# Reading a Binder Interface on the FKBP6 Domain, One Substitution at a Time

A single cysteine gives this site its character: it sits in a loop otherwise made mostly of prolines and greasy side chains. The loop belongs to the target, the FKBP-type domain of mouse FKBP6, an inactive peptidyl-prolyl isomerase. The binder is a 67-residue miniprotein. Nothing here was measured in a lab: the structures are predicted, and each effect is called from how well the structure-prediction model rates the interface.

Target sequence: DASVLVKYSGYLEHMDKPFDSNCFRKTPRLMKLGEDITLWGMELGLLSMRKGELARFLFKPAYAYGTLGCPPLIPPNATVLFEIELIDFL

Starting binder sequence: NLENFDFSSLSKEQKKSVEKFLEKYKNEIKDIFISPSPGGFFFQLELKDRLIDFFVDMKANIKILKQ

Here is the predicted structure of the unmutated complex.
């Protein structure tokens, strides 16, 4: 039940503009691991990271938005790239 | 003050449901953050003195996550 503060940007493969990002917002996203709605890949990635770390992950659909995607932003069966910065543990 | 926020990523049903939910906070809303998530959209609603996290699923149901 750890809470983390996260900045991230998510991209469809081969796209330069993110479909989702909180990097320019004044507050990082506060996420409660295991309880909040987030990508499975995001949870696993964050558990592998240290405070202050910036990492890039390629999430196959099973670890991301799945067979349904999130239309119209993310198509079915999309592999996505996430750049994640773990700001702090709470 | 809902007119200032872009809900174009949402379906018509999701938008209707979200706007109805947000009506009770009109004139208190400073910012809205929307993030796609599996099965719907995550929202962080910034009010004058607090944050509310909620989720709208693909059937346009709203679940309050934190307030």
């Amino acid at each position: 039940d750890a809470s983390v503060l996260v900045k991230y940007s998510g991209y469809l493969e081969h796209m330069d503009k993110p479909f989702d990002s909180n990097c320019f917002r004044k507050t990082p996203r506060l996420m409660k691991l295991g309880e909040d709605i987030t990508l499975w890949g995001m949870e696993l990635g964050l558990l592998s990271m240290r405070k202050g770390e910036l990492a890039r992950f390629l999430f196959k659909p099973a670890y991301a938005y799945g067979t349904l995607g999130c239309p119209p932003l993310i198509p079915p069966n999309a592999t996505v790239l996430f750049e994640i910065e773990l700001i702090d543990f709470l | 003050n809902l007119e200032n926020f872009d809900f174009s990523s949402l379906s018509k049903e999701q938008k209707k449901s979200v706007e109805k939910f947000l009506e009770k906070y009109k004139n208190e809303i400073k910012d809205i953050f929307i993030s796609p998530s599996p099965g719907g959209f995550f929202f962080q609603l910034e009010l004058k003195d607090r944050l509310i996290d909620f989720f709208v699923d693909m059937k346009a149901n709203i679940k309050i996550l934190k307030q």

The cysteine is target C70, in the loop from L68 to I74. Nearby lie target Y65, the basic pair R25 and R29, and a second loop around I37. In the starting design, binder strand 1 runs through the middle: D31 forms a salt bridge with target R25, S35 hydrogen-bonds to target Y8 and D20, and P36 packs among target F19, D20, C70, L73 and I74. Each variant below changes the best design so far. Try to predict each outcome before reading on.

## F41H

Binder F41, on strand 2, packs on target C70 and L73. What happens when histidine, a smaller and more polar ring, takes its place?

Result: The substitution is predicted to be tolerated, with affinity about the same, and the best design so far keeps F41. H41 only grazes target C70, while binder P38 picks up T38 and binder M58 lets go of C70. The likely reason is that this position does not depend heavily on a greasy ring.

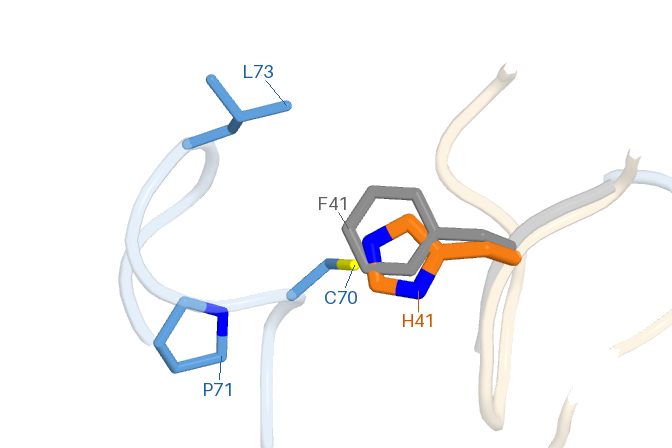
Close-up of F41H, with the old side chain in gray, the new one in orange and target residues C70, P71 and L73 in blue. In every panel, a dashed line is a polar contact in that particular model; the text goes by what most predictions agree on, which may be fewer bonds.

## S9N

Binder S9 sits in a loop and packs on target L73. Does asparagine, also polar but larger, change the picture?

Result: Predicted affinity is higher, and N9 is carried forward. N9 packs on target P72 as well as L73, and binder K66 now reaches L30, though M58 loses C70. The extra size of asparagine probably helps it cover more of the loop.

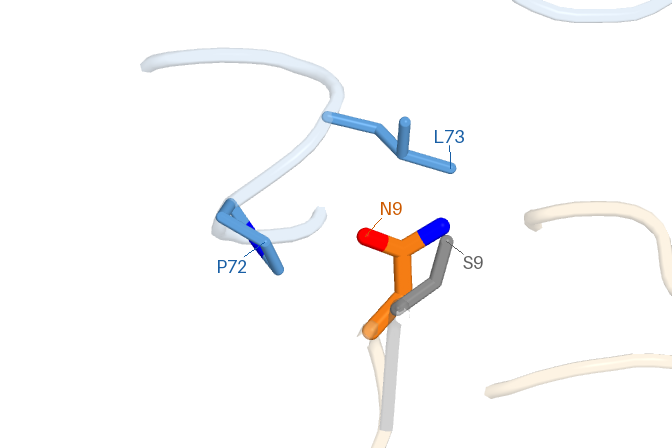
Close-up of S9N beside target residues P72 and L73.

## M58F

Binder M58, in a loop, has no steady target contact in the best design so far. What does a swap from a flexible side chain to a flat aromatic one do?

Result: The substitution is predicted to be advantageous, and F58 joins the best design so far. F58 packs on target L68, C70 and P71, while K66 loses its contact with L30. An aromatic ring plausibly suits this greasy, proline-containing surface.

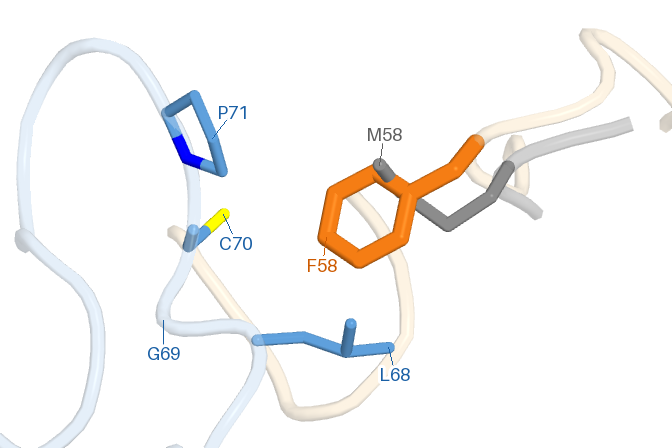
Close-up of M58F beside target residues L68, G69, C70 and P71.

## E3D/P38L/F42W

Three substitutions arrive together. Binder E3, in a loop, has no steady target contact. P38, also in a loop, packs on target L39 and Y65. F42, on strand 2, packs on target R29. How does the trio fare?

Result: The trio is expected to enhance affinity, and all three substitutions are kept. L38 packs on target I37 and Y65 and forms a backbone-to-backbone hydrogen bond with I37. W42 still packs on R29, and D3 still touches nothing steadily. The new contacts at L38 are a plausible source of the gain, but this variant cannot divide the credit.

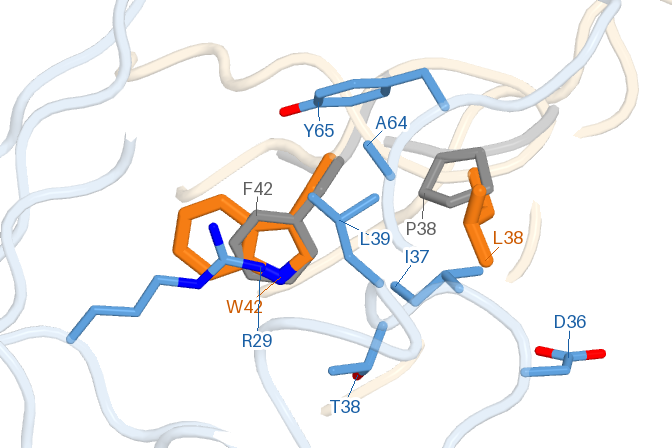
Close-up of P38L and F42W beside target residues including R29, I37, L39 and Y65.

## F41Y

Back to binder F41, which now packs on target C70 alone. Tyrosine keeps the ring and adds a hydroxyl. Does that matter?

Result: Predicted affinity is essentially unchanged, so F41 stays. The side chain of Y41 hydrogen-bonds to the backbone of target C70 and P71 and packs on both. Binder P36 meanwhile gains packing on Y65 and loses I74. Together with the histidine variant, this suggests that different aromatic rings can serve here, and that the added hydrogen bonds bring no visible benefit.

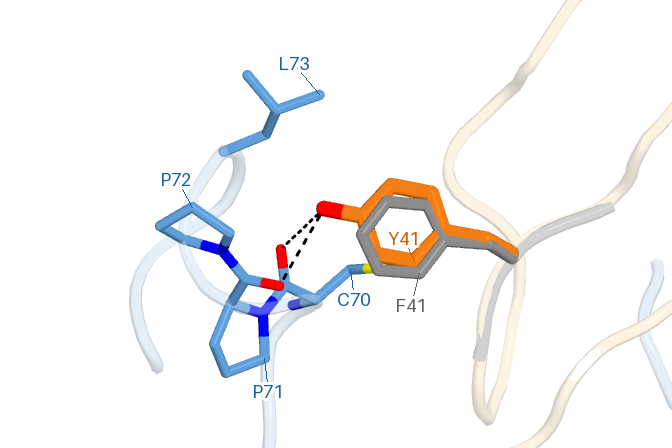
Close-up of F41Y beside target residues C70, P71, P72 and L73.

## D6Y

Binder D6 lies in a loop with no steady target contact. What if a large aromatic residue replaces this small acid?

Result: The substitution is expected to reduce affinity, and D6 is retained. Yet Y6 gains contacts: its side chain hydrogen-bonds to the backbone of target F19 and D20 and packs on F19 and L73. The one listed loss is F58's packing on L68. On balance, the contacts do not explain the drop.

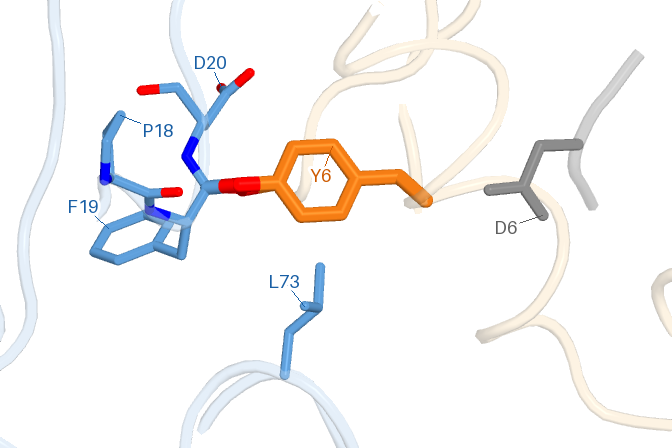
Close-up of D6Y beside target residues P18, F19, D20 and L73, with the old binder laid onto the new pose.

## W42E

Binder W42, on strand 2, packs on target R29. Glutamate would offer that arginine an opposite charge instead of an aromatic surface. Which does the model prefer?

Result: Predicted affinity decreases, and W42 remains. E42 does form a salt bridge with target R29, but S35 loses its hydrogen bond to R29, P36 loses its backbone hydrogen bond to Y65, and F58 loses L68. The new charge pair probably does not repay the lost aromatic bulk.

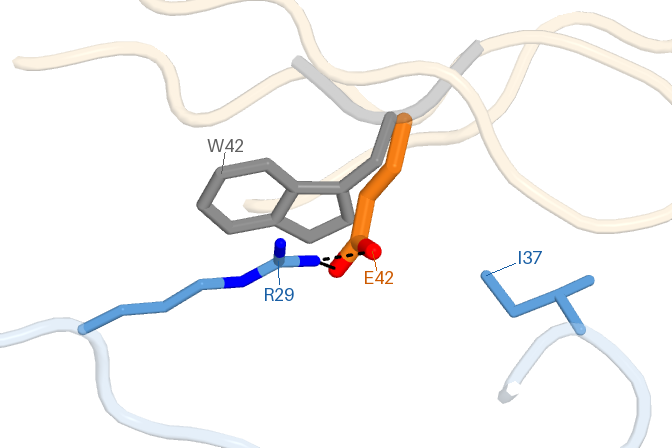
Close-up of W42E beside target residues R29 and I37.

## D6Y/N9A/S37E

This variant combines D6Y with two other substitutions. Binder N9 packs on target P72 and L73. S37, on strand 1, lightly brushes target R29, I37, Y65 and C70. How do the three behave together?

Result: The combination is predicted to destabilize the complex strongly, and none of it is kept. E37 forms a salt bridge with target R29, packs on I37 and hydrogen-bonds to the backbone of L39. A9 still packs on P72 and L73, and Y6 on F19, D20 and L73. However, binder L38 loses both its packing on I37 and its backbone hydrogen bond there, which may outweigh the gains. D6Y is damaging alone; the shares of N9A and S37E remain open.

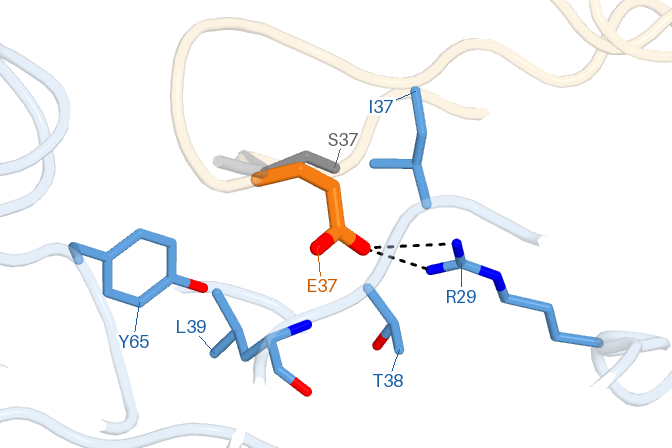
Close-up of S37E beside target residues R29, I37, T38, L39 and Y65.

## N9A/F33E/L38Y

Here N9A returns with two new partners. Binder F33, on strand 1, packs on target S21, N22 and R25, while loop residue L38 holds I37 and Y65. Can alanine, glutamate and tyrosine stand in for the three?

Result: Predicted affinity is far lower, and the best design so far is unchanged. A9 merely brushes P71 and P72. E33 forms a salt bridge with target R25, but D31 loses its own. Y38 packs on Y65 without the I37 contacts. The swap of one R25 salt bridge for another suggests little net gain in charge pairing, though the three effects cannot be separated.

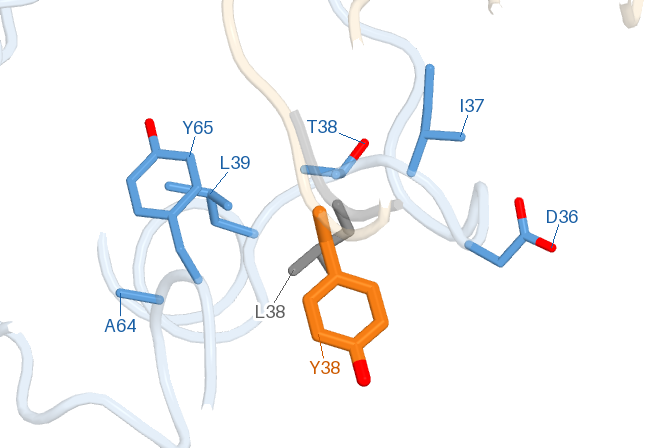
Close-up of L38Y beside target residues D36, I37, T38, L39, A64 and Y65.

## S37E/Q44R/F55Y

S37E appears again, now with two substitutions on neighboring strands. Binder Q44, on strand 2, brushes target R25, and F55, on strand 3, packs on target I37. What do an acid, a base and an added hydroxyl do together?

Result: The trio is predicted to be severely damaging and is dropped. The model no longer settles on a trustworthy binding arrangement, so there are no new contacts to interpret. Placing arginine near target R25 puts like charges close together, which may contribute, but no single substitution can be blamed.

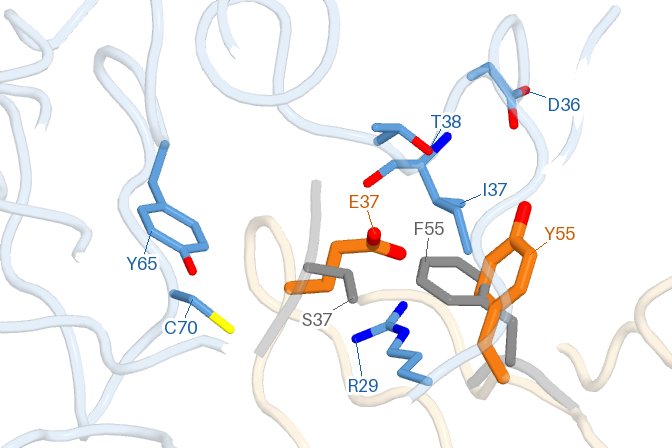
Close-up of S37E and F55Y beside target residues including R29, I37 and Y65, with the variant laid onto the earlier design's pose.

## K66V

Binder K66, on strand 4, lightly brushes target L30. Is its long, charged side chain worth keeping over a short greasy one?

Result: The model sees no real difference, and K66 stays. V66 has no steady target contact, and little was there to lose.

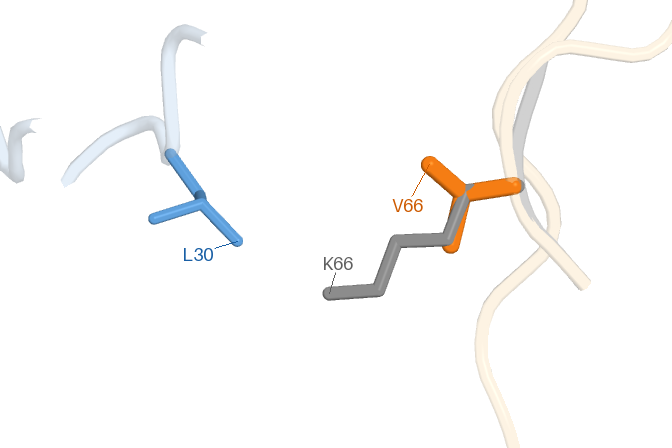
Close-up of K66V beside target residue L30.

## N9R/F33T/F58V

Three contact residues change at once: N9, on target P72 and L73; F33, on S21, N22 and R25; and F58, on L68, C70 and P71. Will arginine, threonine and valine hold the same surfaces?

Result: Affinity is expected to fall sharply, and the three original residues remain. No reliable docked arrangement emerges, so contacts cannot be compared. Losing two aromatic rings to much smaller side chains is a likely factor, although the variant does not isolate it.

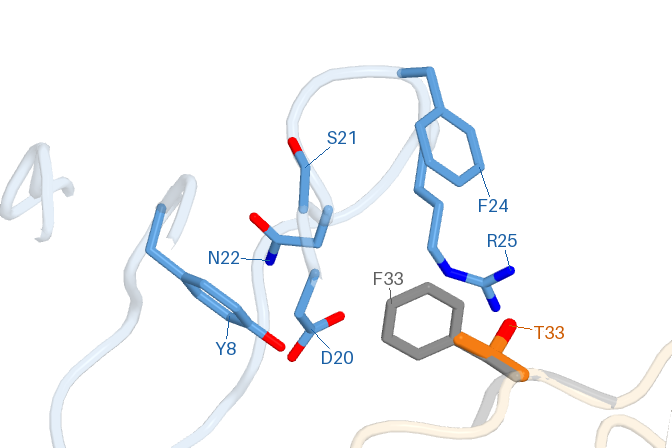
Close-up of F33T beside target residues including D20, S21, N22 and R25, with the variant laid onto the earlier design's pose.

## P36G

Binder P36, on strand 1, packs on target F19, D20, C70, L73 and I74, and its backbone hydrogen-bonds to Y65. What remains if glycine removes the side chain?

Result: This lone substitution is predicted to destabilize the complex severely, so P36 is retained. The model loses confidence in how the partners dock. Glycine has no side chain to fill the space among those five target residues, which probably accounts for much of the damage.

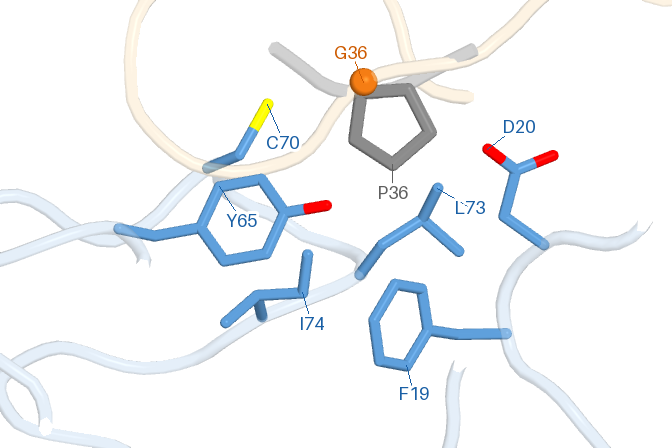
Close-up of P36G beside target residues F19, D20, Y65, C70, L73 and I74, with the variant laid onto the earlier design's pose.

## L38P/W42F/I52V

Two of these substitutions restore starting residues: proline for L38, which holds target I37 and Y65, and phenylalanine for W42, which packs on R29. The third trims I52, a strand 3 residue with no steady target contact. Where does that leave the binder?

Result: Predicted affinity is lower, and the best design so far stands. P38 packs on target T38, L39 and Y65 but loses its packing on I37 and the backbone hydrogen bond there. F42 still packs on R29, and L65 gains I37. The lost hold on I37 is a reasonable suspect, not a proven one.

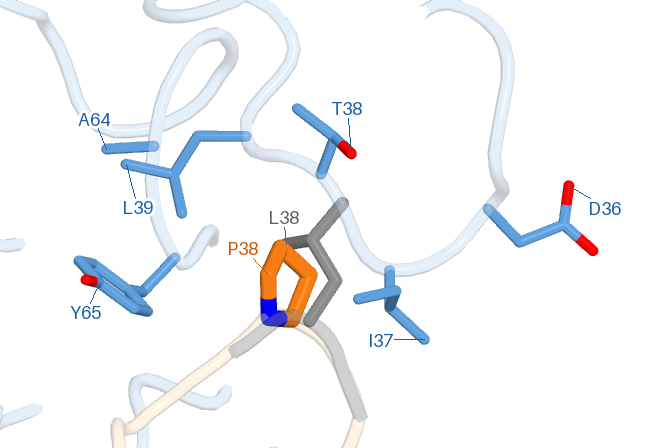
Close-up of L38P beside target residues D36, I37, T38, L39, A64 and Y65.

## N9Q/F33M/F58L

The same three contact positions, 9, 33 and 58, now receive glutamine, methionine and leucine: a longer polar side chain and two greasy ones without rings. Is greasiness enough?

Result: The combination is predicted to be highly damaging and is not adopted. Q9 only skims target P71, P72 and L73. M33 keeps N22 and R25 but loses S21, and L58 barely reaches L68. Greasy character alone may not replace the aromatic rings, though N9Q could also contribute.

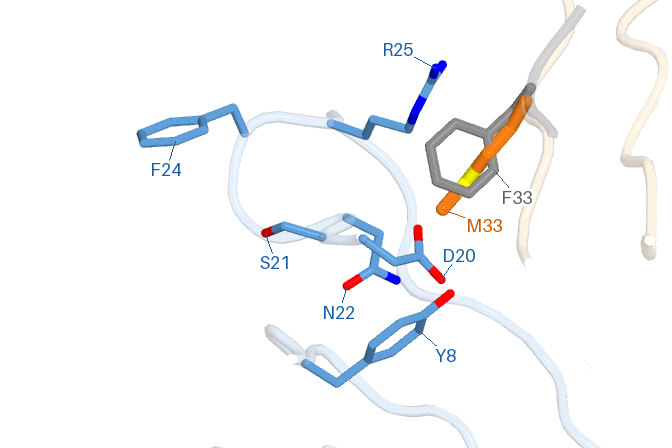
Close-up of F33M beside target residues Y8, D20, S21, N22, F24 and R25.

## F33L/P36K/L65F

Binder F33 and P36 sit side by side in the strand 1 contact region, on the target surfaces described above. L65, on strand 4, brushes target E35 and I37. What follows from leucine, lysine and phenylalanine at these positions?

Result: Predicted affinity drops steeply, and all three original residues stay. Again the model offers no dependable pose. Lysine's long, charged side chain is a poor match for the largely greasy pocket around P36, a likely but unisolated cause.

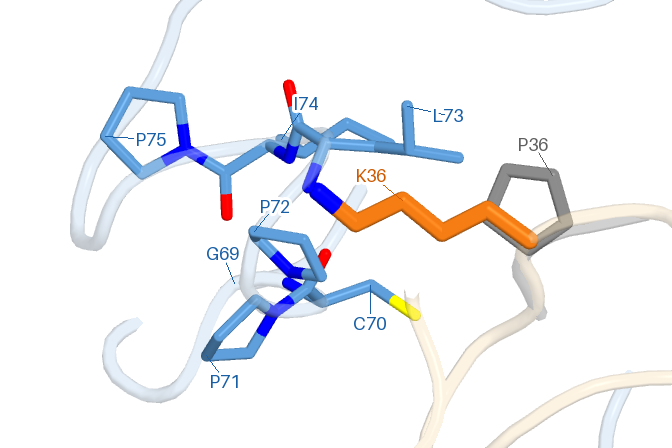
Close-up of P36K beside target residues including C70, P71, L73 and I74, with the variant laid onto the earlier design's pose.

## F33E

F33E now stands alone. Binder F33 packs on target S21, N22 and R25. Does an acid facing R25 do better than a ring?

Result: The substitution is predicted to be damaging, and F33 is kept. E33 packs on R25 and forms a salt bridge with it, while K63 pairs with target D36. Against that, packing on S21 and N22 disappears, as do S35's hydrogen bond to R29 and P36's backbone hydrogen bond to Y65. Because D31 already pairs with R25, the second acid probably adds too little to offset the lost ring.

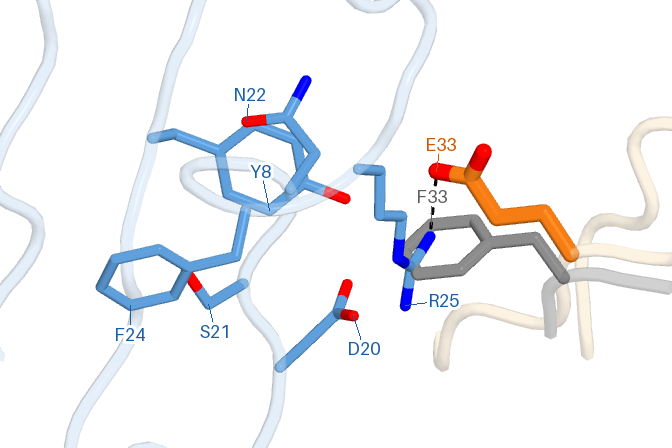
Close-up of F33E beside target residues Y8, D20, S21, N22, F24 and R25.

## N9S/F33E/F41Y

The last combination restores serine at position 9, repeats F33E and adds the tyrosine at 41. Do they offset one another?

Result: The complex is predicted to be less stable, and the best design so far is unchanged. S9 only brushes target P71, P72 and L73. E33 again forms its salt bridge with R25, and Y41 hydrogen-bonds to the backbone of C70 and P71. F33E is damaging alone and F41Y neutral alone, so the loss of the ring at 33 plausibly contributes here too.

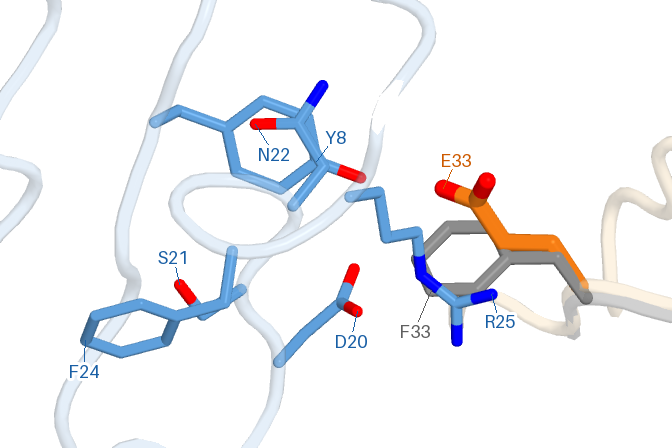
Close-up of F33E in the triple variant, beside target residues Y8, D20, S21, N22, F24 and R25.

## The best design overall

The overall best carries E3D, S9N, P38L, F42W and M58F. Its predicted affinity is far higher than that of the starting design, and the model is confident in the interface.

Final binder sequence: NLDNFDFSNLSKEQKKSVEKFLEKYKNEIKDIFISPSLGGFWFQLELKDRLIDFFVDFKANIKILKQ

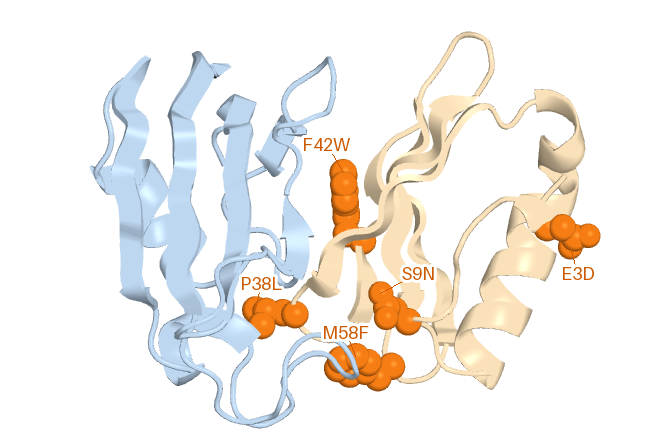
The whole final complex, with the target in pale blue, the binder in pale orange and the side chains that differ from the start as orange spheres.

## What this target wants from a binder

The predictions favor a compact greasy center with selected polar contacts around it. Position 36 is the clearest anchor: proline fills the space among target F19, D20, C70, L73 and I74, and removing its side chain is severely damaging. Position 33 favors phenylalanine against S21, N22 and R25. Glutamate there is damaging even with a salt bridge, while D31 already supplies an acid for R25.

Position 58 favors an aromatic ring against L68, C70 and P71; phenylalanine improves on methionine, and the valine and leucine variants fare badly, though always in company. Position 42 favors aromatic bulk over an acid beside R29, but tryptophan's edge over phenylalanine is not isolated. Leucine at 38 appears useful for holding I37 and Y65, again only from combined changes.

At position 9, asparagine improves on serine beside P72 and L73; its other replacements were tested only in groups. Position 41 accepts phenylalanine, histidine or tyrosine, and position 66 accepts lysine or valine, so neither looks like a priority. What the predictions advise against is trading a well-packed ring for a charge, emptying the space at 36, or assuming that more contacts mean stronger binding: D6Y gains several and is still predicted to be worse.